# Designing a minibinder for a jujube receptor-like kinase

The target is the probable LRR receptor-like serine/threonine-protein kinase At1g53430 isoform X1 from Ziziphus jujuba.

Target sequence: MFSSLSNNRLSGSIPATFGNLKLLSSLKLGENNLTGTLPDTLGNLKSLSSLWLQSNYFTGDLPESYANLSGLYSFSISGNFLSGPFPNFIKSWTSIRTLSLYGNNFNGSISPEIFKLPNLANLMISDVSNTSFQFPKEAKSSYMTNL

Starting binder: MKKDLSKAFGISEKELDSLRDENVEINIYLIVPKDGELEVYRFDSYEDAVKARKEVREKYGLQAIIVYRLKIKQ

The two are predicted to dock like this:
Amino acid sequence: MFSSLSNNRLSGSIPATFGNLKLLSSLKLGENNLTGTLPDTLGNLKSLSSLWLQSNYFTGDLPESYANLSGLYSFSISGNFLSGPFPNFIKSWTSIRTLSLYGNNFNGSISPEIFKLPNLANLMISDVSNTSFQFPKEAKSSYMTNL
Amino acid sequence: MKKDLSKAFGISEKELDSLRDENVEINIYLIVPKDGELEVYRFDSYEDAVKARKEVREKYGLQAIIVYRLKIKQ
């Protein structure tokens, strides 16, 4: 089961009930106007291989329950307003191939174990400067994809 | 390569030994949002990117971030 609504000016928050979609393998909601915190219940989506949430207005932490998404192959949360400590629990994503976290307001330190992930092929991260960075909604998607 | 990551993230070069030079491409970018667009500048070192970020902020008042792109051959 797939859900892709990228670049569609969606607003509001992601409903917690999305965590009930146990067969969901792909959730692509990038480049929208989504707000609020990320629901912990997405950590229940054991079949999820792609989670693209880049270029929205999400706040708060990346929920620790997302450590359970061990089958994730592709993840992006770049260009949001996430805060708190860098989500080092993602070292548990042993299948991850493409990982993008730049352009948020994370603090603390990045675990060296993330650089040792066995299937990681594409990594995009920013230093932990603690400077919020908002992507323009009209930015060329090729910059975000290729970067 | 490991030197730049070490400086950027405070990780010792020894801890980055799994990133062998022959299997990793590292690109360092400064991303500058301006007038509804993203301007992307490539740098050969972390230090140069940091100097450029400071100049962009001080001279033009623009927010910018340094982004690392690692392509790792498994």

All structures and binding outcomes here are computational predictions, not measurements.

## The third strand and the first helix

The first variant carries I65Q, in the binder's third strand, and outperforms the starting design in silico. Isoleucine rests against target F133. Glutamine keeps that contact and adds hydrogen bonds to target S126 and the backbone of G103 and N104, which suggests that this spot rewards a polar tip. This variant becomes the baseline.

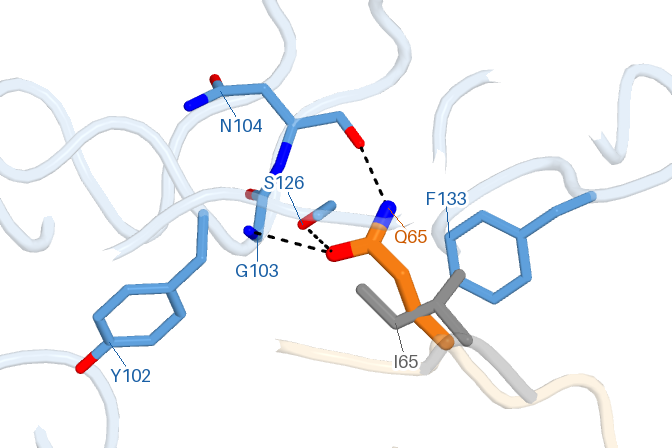
I65Q near target G103, N104, S126 and F133, with the old side chain gray, the new one orange and target residues blue. Only one of the repeated predictions is pictured each time, with dashes for its possible hydrogen bonds; some don't hold up in repeat predictions, and the text doesn't count them.

Pairing A8S in the first helix with L16I in a loop has a negative predicted effect. Serine trades alanine's backbone hydrogen bonds with target V128 and S129 for a bond to N130, while isoleucine loses leucine's contact with target F115. Either loss could matter.

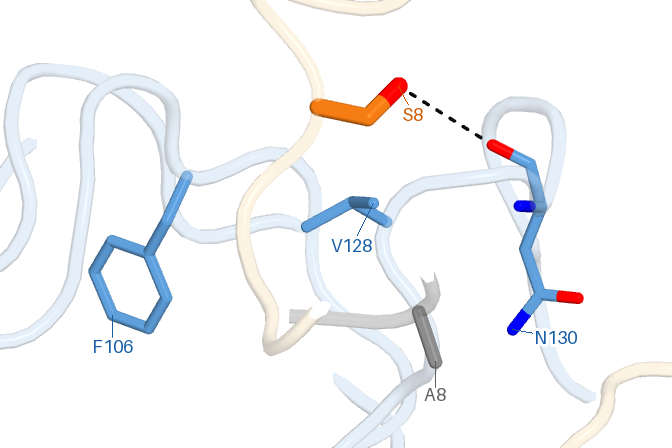
A8S near target V128 and N130, with the old binder laid onto the new pose.

With K7I and F9N, both in the first helix, the design is predicted to bind far worse. In the baseline, the backbone of binder K7 bonds to target S129, and binder F9 nestles against target I110, F115 and I125. The variant cannot be placed reliably, perhaps because a small, polar asparagine cannot cover that hydrophobic patch.

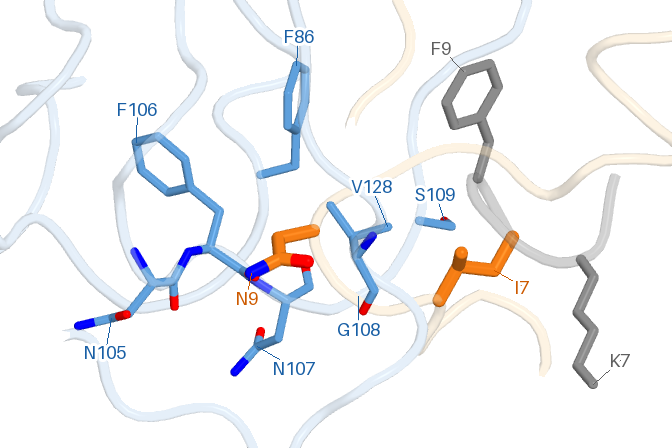
F9N and K7I laid onto the baseline pose, near target F86, F106 and V128.

Back on the third strand, Q65V is predicted to be very harmful. Valine only grazes target S126 and F135, and its side chain cannot make glutamine's hydrogen bonds. Both isoleucine and valine trail glutamine, so those bonds probably explain its advantage.

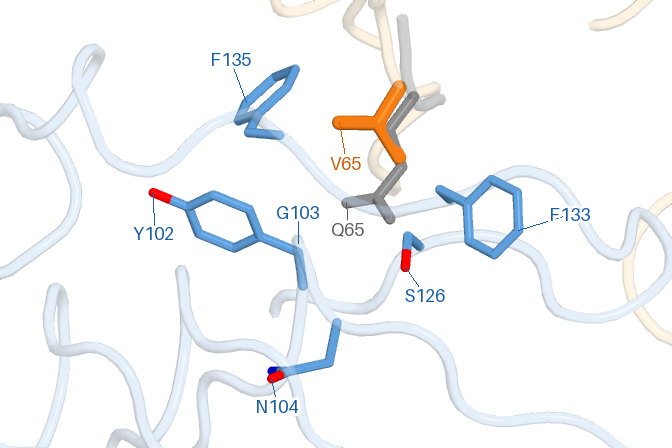
Q65V beside target G103, N104, S126 and F135.

Farther along the strand, Y68L with R69V is predicted to stabilize the complex. Leucine preserves the backbone hydrogen bond to target I125 and adds packing against F115 and I125. Valine keeps arginine's contact with target M124 and leans on L147 instead of bonding to its backbone. A better hydrophobic fit plausibly outweighs the backbone bonds lost from the first helix. Both mutations join the baseline.

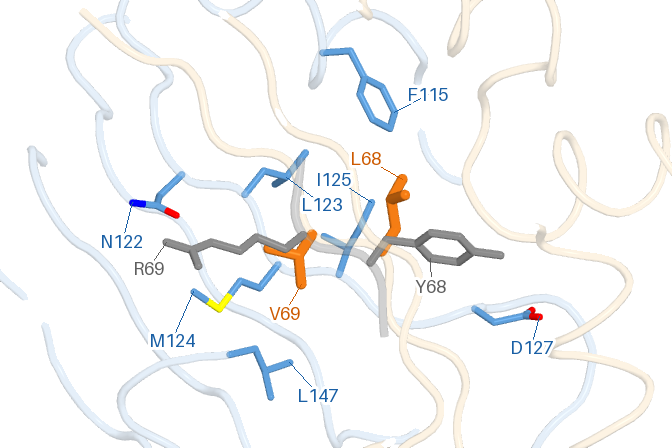
Y68L and R69V among target F115, M124, I125 and L147.

## The hydrophobic patches at target I125 and F135

Combining F9L, the loop mutation G36E, and I66V and I72T in the third strand underperforms badly in silico. The strand retains its backbone bonds to target D127 and A121, and position 36 stays peripheral. However, where phenylalanine spans target I125, S126 and D127, leucine reaches only I125, and binder L68 loses its packing too. The missing ring is one plausible cause.

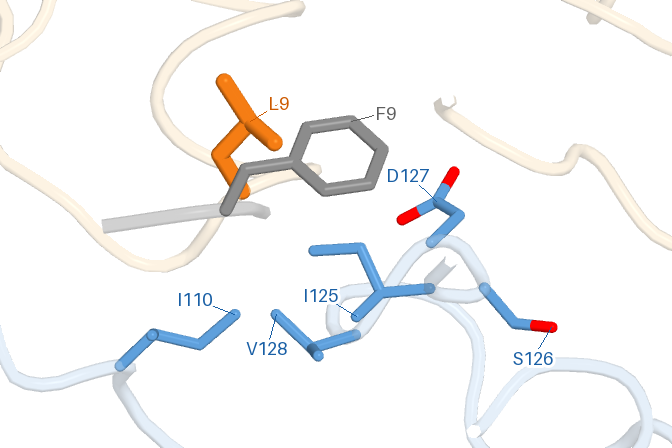
F9L near target I125, S126 and D127.

The predicted effect of K7E plus the second-strand mutation L38D is strongly negative. Position 7 hardly meets the target either way. Binder L38, though, sits against target F135 and Y143, whereas aspartate merely brushes Y143 and M144. Placing a charge on this hydrophobic surface is the likelier problem.

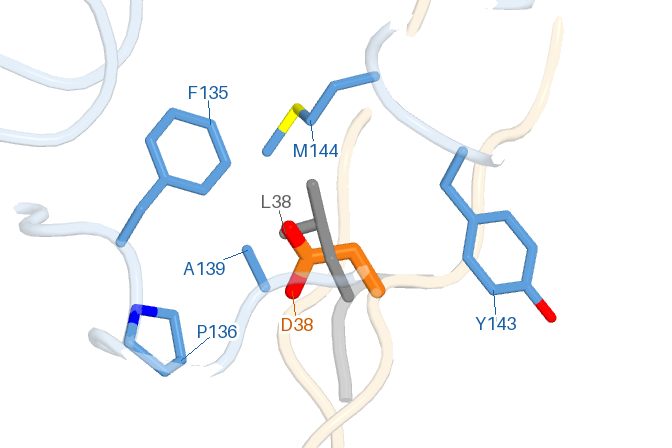
L38D beside target F135, Y143 and M144.

A variant with F9I and the second-strand mutation E37V is predicted to bind much worse. Position 37 has little contact to lose. Isoleucine at position 9 touches target F115 instead of I125, S126 and D127, and binder L68 again loses its packing. A branched aliphatic group may be a poor substitute for a broad, flat ring.

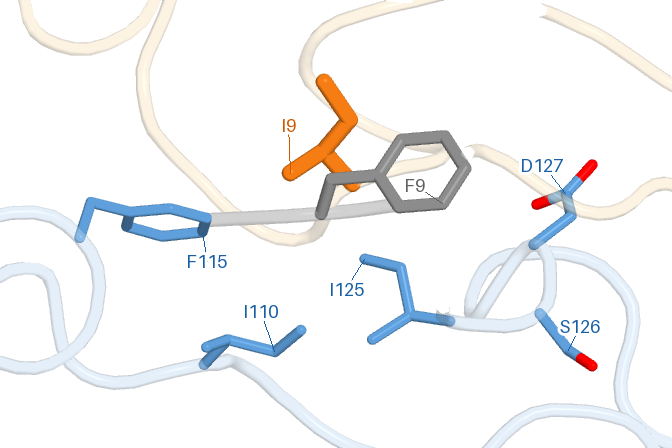
F9I near target F115, I125 and D127.

## The strand pairing and its surroundings

Together, A8K, I31L in the first strand, and L70Q and I72L in the third are predicted to destabilize the complex severely. The binder docks differently. Its L70 normally touches target F115 and pairs with the backbone of L123, but glutamine pairs with I125 and D127. Position 72 moves from target A121 to D127, position 31 leaves target Y102, and position 8 disengages. Losing a hydrophobic anchor may let the strand slip out of register.

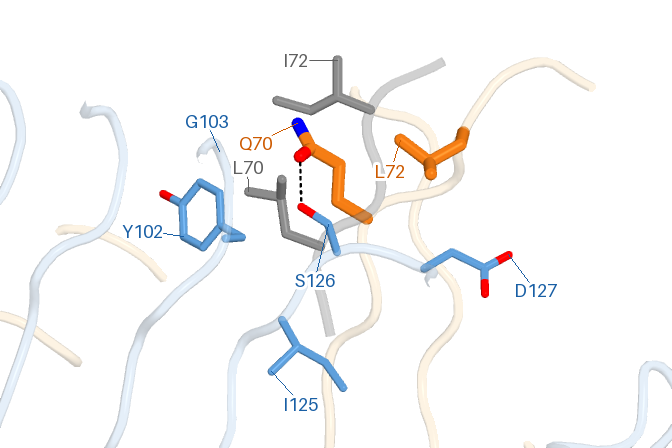
L70Q and I72L near target I125, S126 and D127, with the old binder laid onto the new pose.

The loop mutation E15D is predicted to be harmless, with no clear benefit. Neither acidic side chain makes lasting contact with the target, and the baseline keeps glutamate.

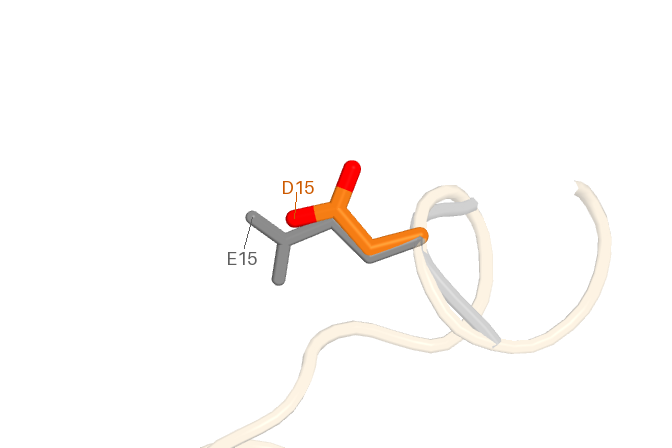
E15D, with no target residue close enough to draw.

Introducing P33G in the first strand alongside L70K has a large negative predicted effect. Glycine gives up proline's packing against target F133 and P136. The pose shifts, and lysine, like glutamine before it, leaves target F115 and pairs with I125 and D127. This again hints that binder L70 helps set the register.

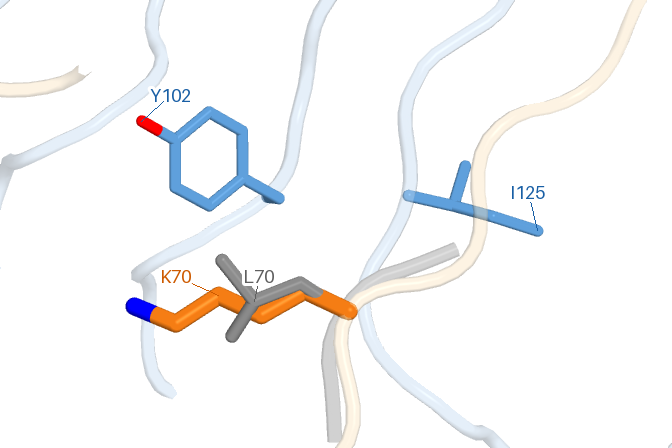
L70K near target Y102 and I125, with the old binder laid onto the new pose.

The combination of A8N, G10S, P33A and L68F greatly underperforms in silico. Asparagine loses the backbone bond to target V128, and serine, in the adjoining loop, finds no steady partner. Alanine preserves proline's contacts, while phenylalanine meets target I125 and D127 rather than F115 and I125. The binder shifts, and no single mutation can be blamed.

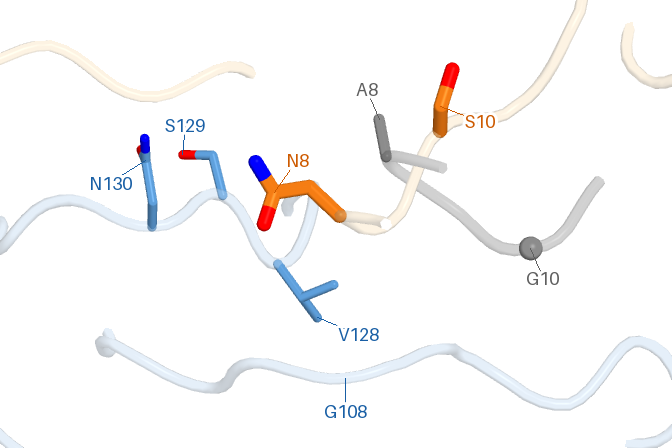
A8N and G10S near target V128, S129 and N130, with the old binder laid onto the new pose.

Mutating all three strands with I31L, L38E, V40S and L68K is predicted to be very harmful. No reliable arrangement emerges. In the baseline, binder L38 covers target F135 and Y143, binder V40 meets target L147, and binder L68 touches target F115 and I125. Making them all polar or charged probably removes too much hydrophobic surface.

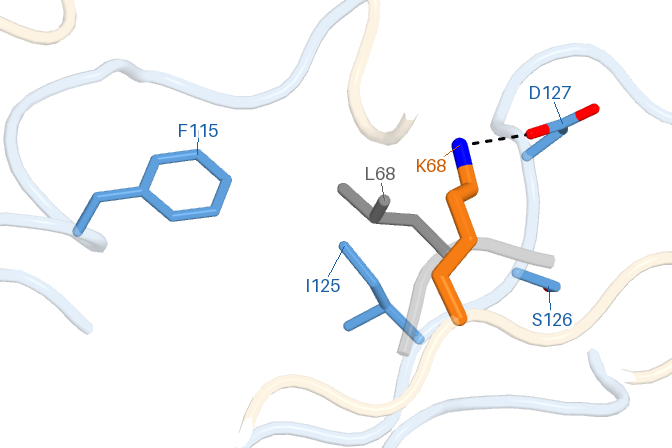
L68K with target F115, I125 and D127.

## Around the target loop from D127 to F135

With F9M, G36V, L38Y and the third-strand mutation K71R, predicted binding is far worse. Methionine reaches target F115 but abandons I125, S126 and D127. Tyrosine keeps target F135 and swaps Y143 for A139 and M144, arginine bonds to target N122 instead of L147, and position 36 remains marginal. The loss of F9 is a recurring suspect, though it is not isolated here.

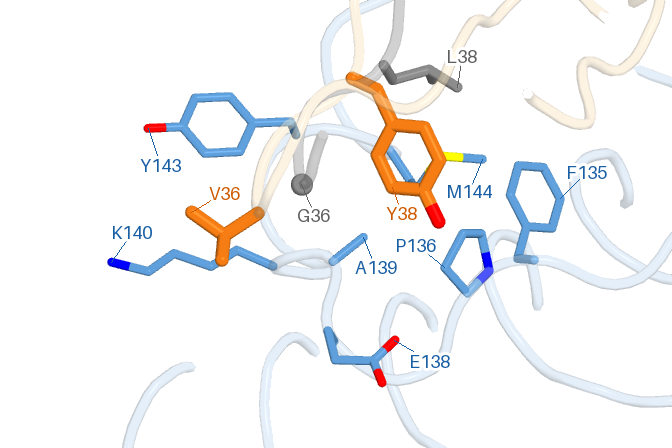
L38Y and G36V near target F135, A139, Y143 and M144.

F9Y, together with A64P in the loop before the third strand, is predicted to destabilize the complex greatly. Tyrosine keeps the ring's contacts, adds target F115 and bonds to the backbone of D127. Proline gains a backbone bond to target N130. Some packing disappears elsewhere, including binder Y46 against target D127, but the contacts do not readily explain so large a drop.

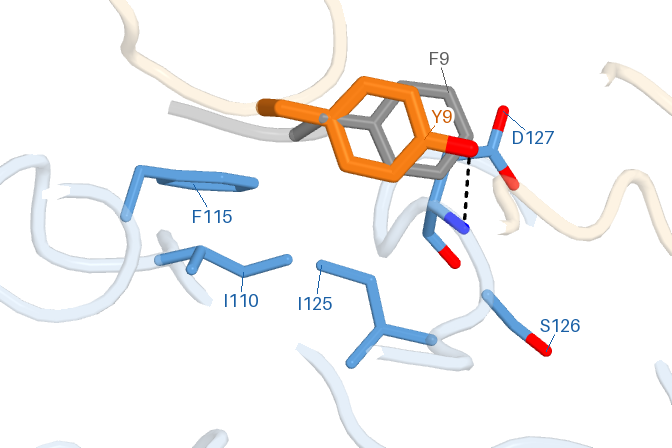
F9Y among target F115, I125, S126 and D127.

At the same positions, F9H with A64I underperforms heavily in silico. Its placement is too uncertain to read contacts from. Histidine is more polar than phenylalanine and may suit target I125 less well, while isoleucine adds bulk where alanine only skims target F133.

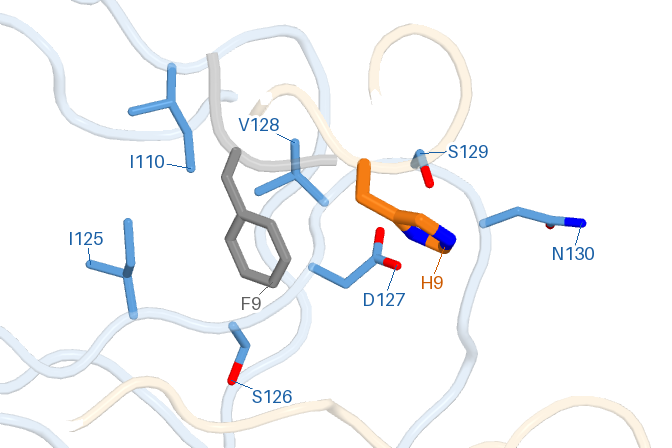
F9H laid onto the baseline pose, near target I110, I125 and D127.

On its own, A64F has a strongly negative predicted effect. The ring engages target F133 no more than alanine does, and binder V67 and V69 both lose target L147. Bulk here may disturb how the strand lies, so position 64 could also have contributed to the previous two results.

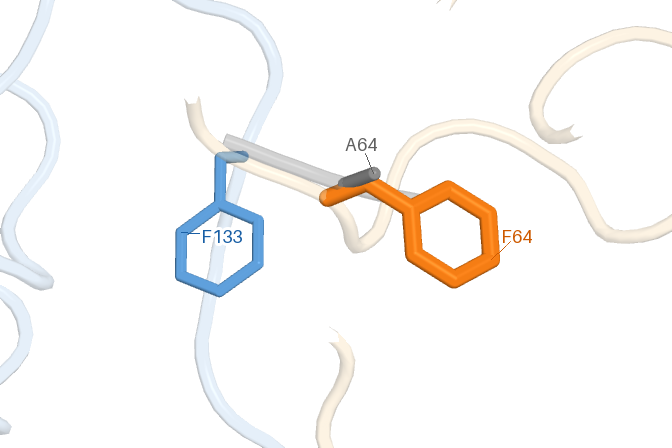
A64F beside target F133.

## The first strand and the second helix

A variant combining E15D, I31L, E37K and the loop mutation K73E is predicted to bind better. Leucine keeps isoleucine's contact with target Y102 and adds F133, and aspartate now touches target P112. Binder F9 also gains target I110 and F115, while positions 37 and 73 make little or no contact. Broader hydrophobic packing may explain the gain, but the credit stays with the group, since only E15D has been tried alone and it changed little. All four enter the baseline.

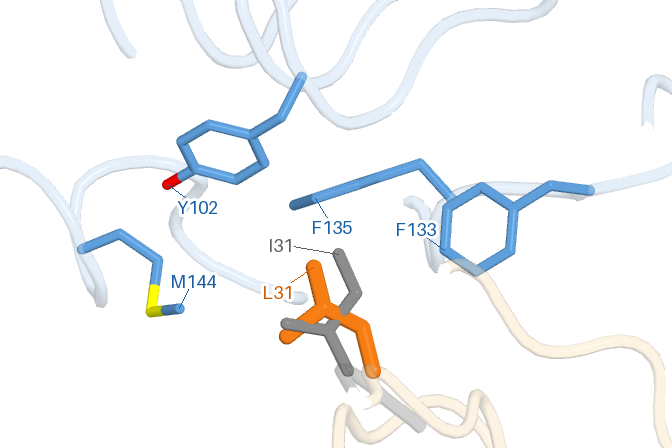
I31L near target Y102 and F133.

Y29E in the first strand with R53M in the second helix is predicted to be highly harmful. Glutamate exchanges tyrosine's packing against target L147 for a hydrogen bond to Y143. Methionine still touches target N130 but cannot reproduce arginine's salt bridge to D127 or hydrogen bond to S129. The pose shifts, and either mutation could be responsible.

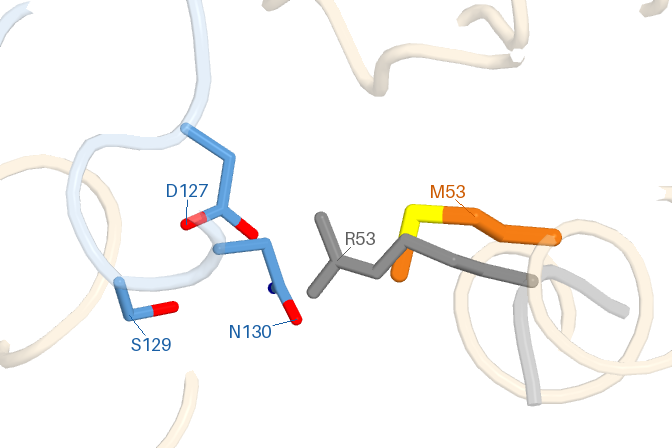
R53M near target D127, S129 and N130.

## The interface as a whole

The best design carries E15D, I31L, E37K, I65Q, Y68L, R69V and K73E, and it far outperforms the starting binder in silico, with a confidently predicted interface.

Final binder: MKKDLSKAFGISEKDLDSLRDENVEINIYLLVPKDGKLEVYRFDSYEDAVKARKEVREKYGLQAQIVLVLKIEQ

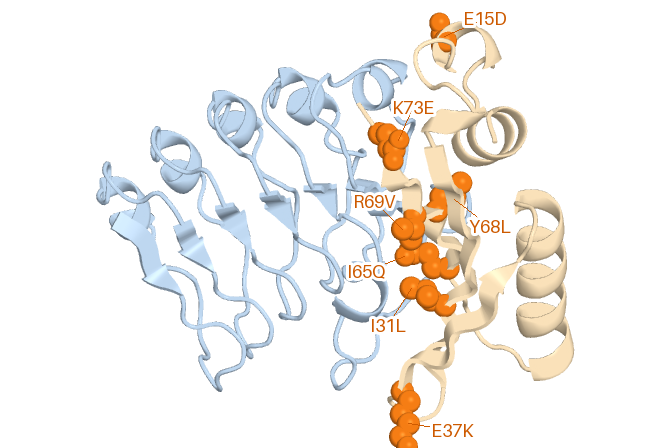
The final complex, with the target pale blue, the binder pale orange and side chains that differ from the start as orange spheres.

The predictions favor a binder whose third strand pairs with the backbone of target A121, L123, I125 and D127. The clearest side-chain preferences are glutamine at binder position 65, bonding to the backbone of target G103 and N104, and a small alanine rather than a bulky residue at 64.

The remaining preferences are inferred from combined mutations. On the binder, they point to phenylalanine at 9, leucine at 31, 38, 68 and 70, and valine at 69, facing the target's hydrophobic surface. They also support keeping binder Y29 and P33 for packing, and R53 opposite target D127. The changes to avoid are replacing binder F9, even with another ring, and putting polar or charged side chains at 38, 68 or 70.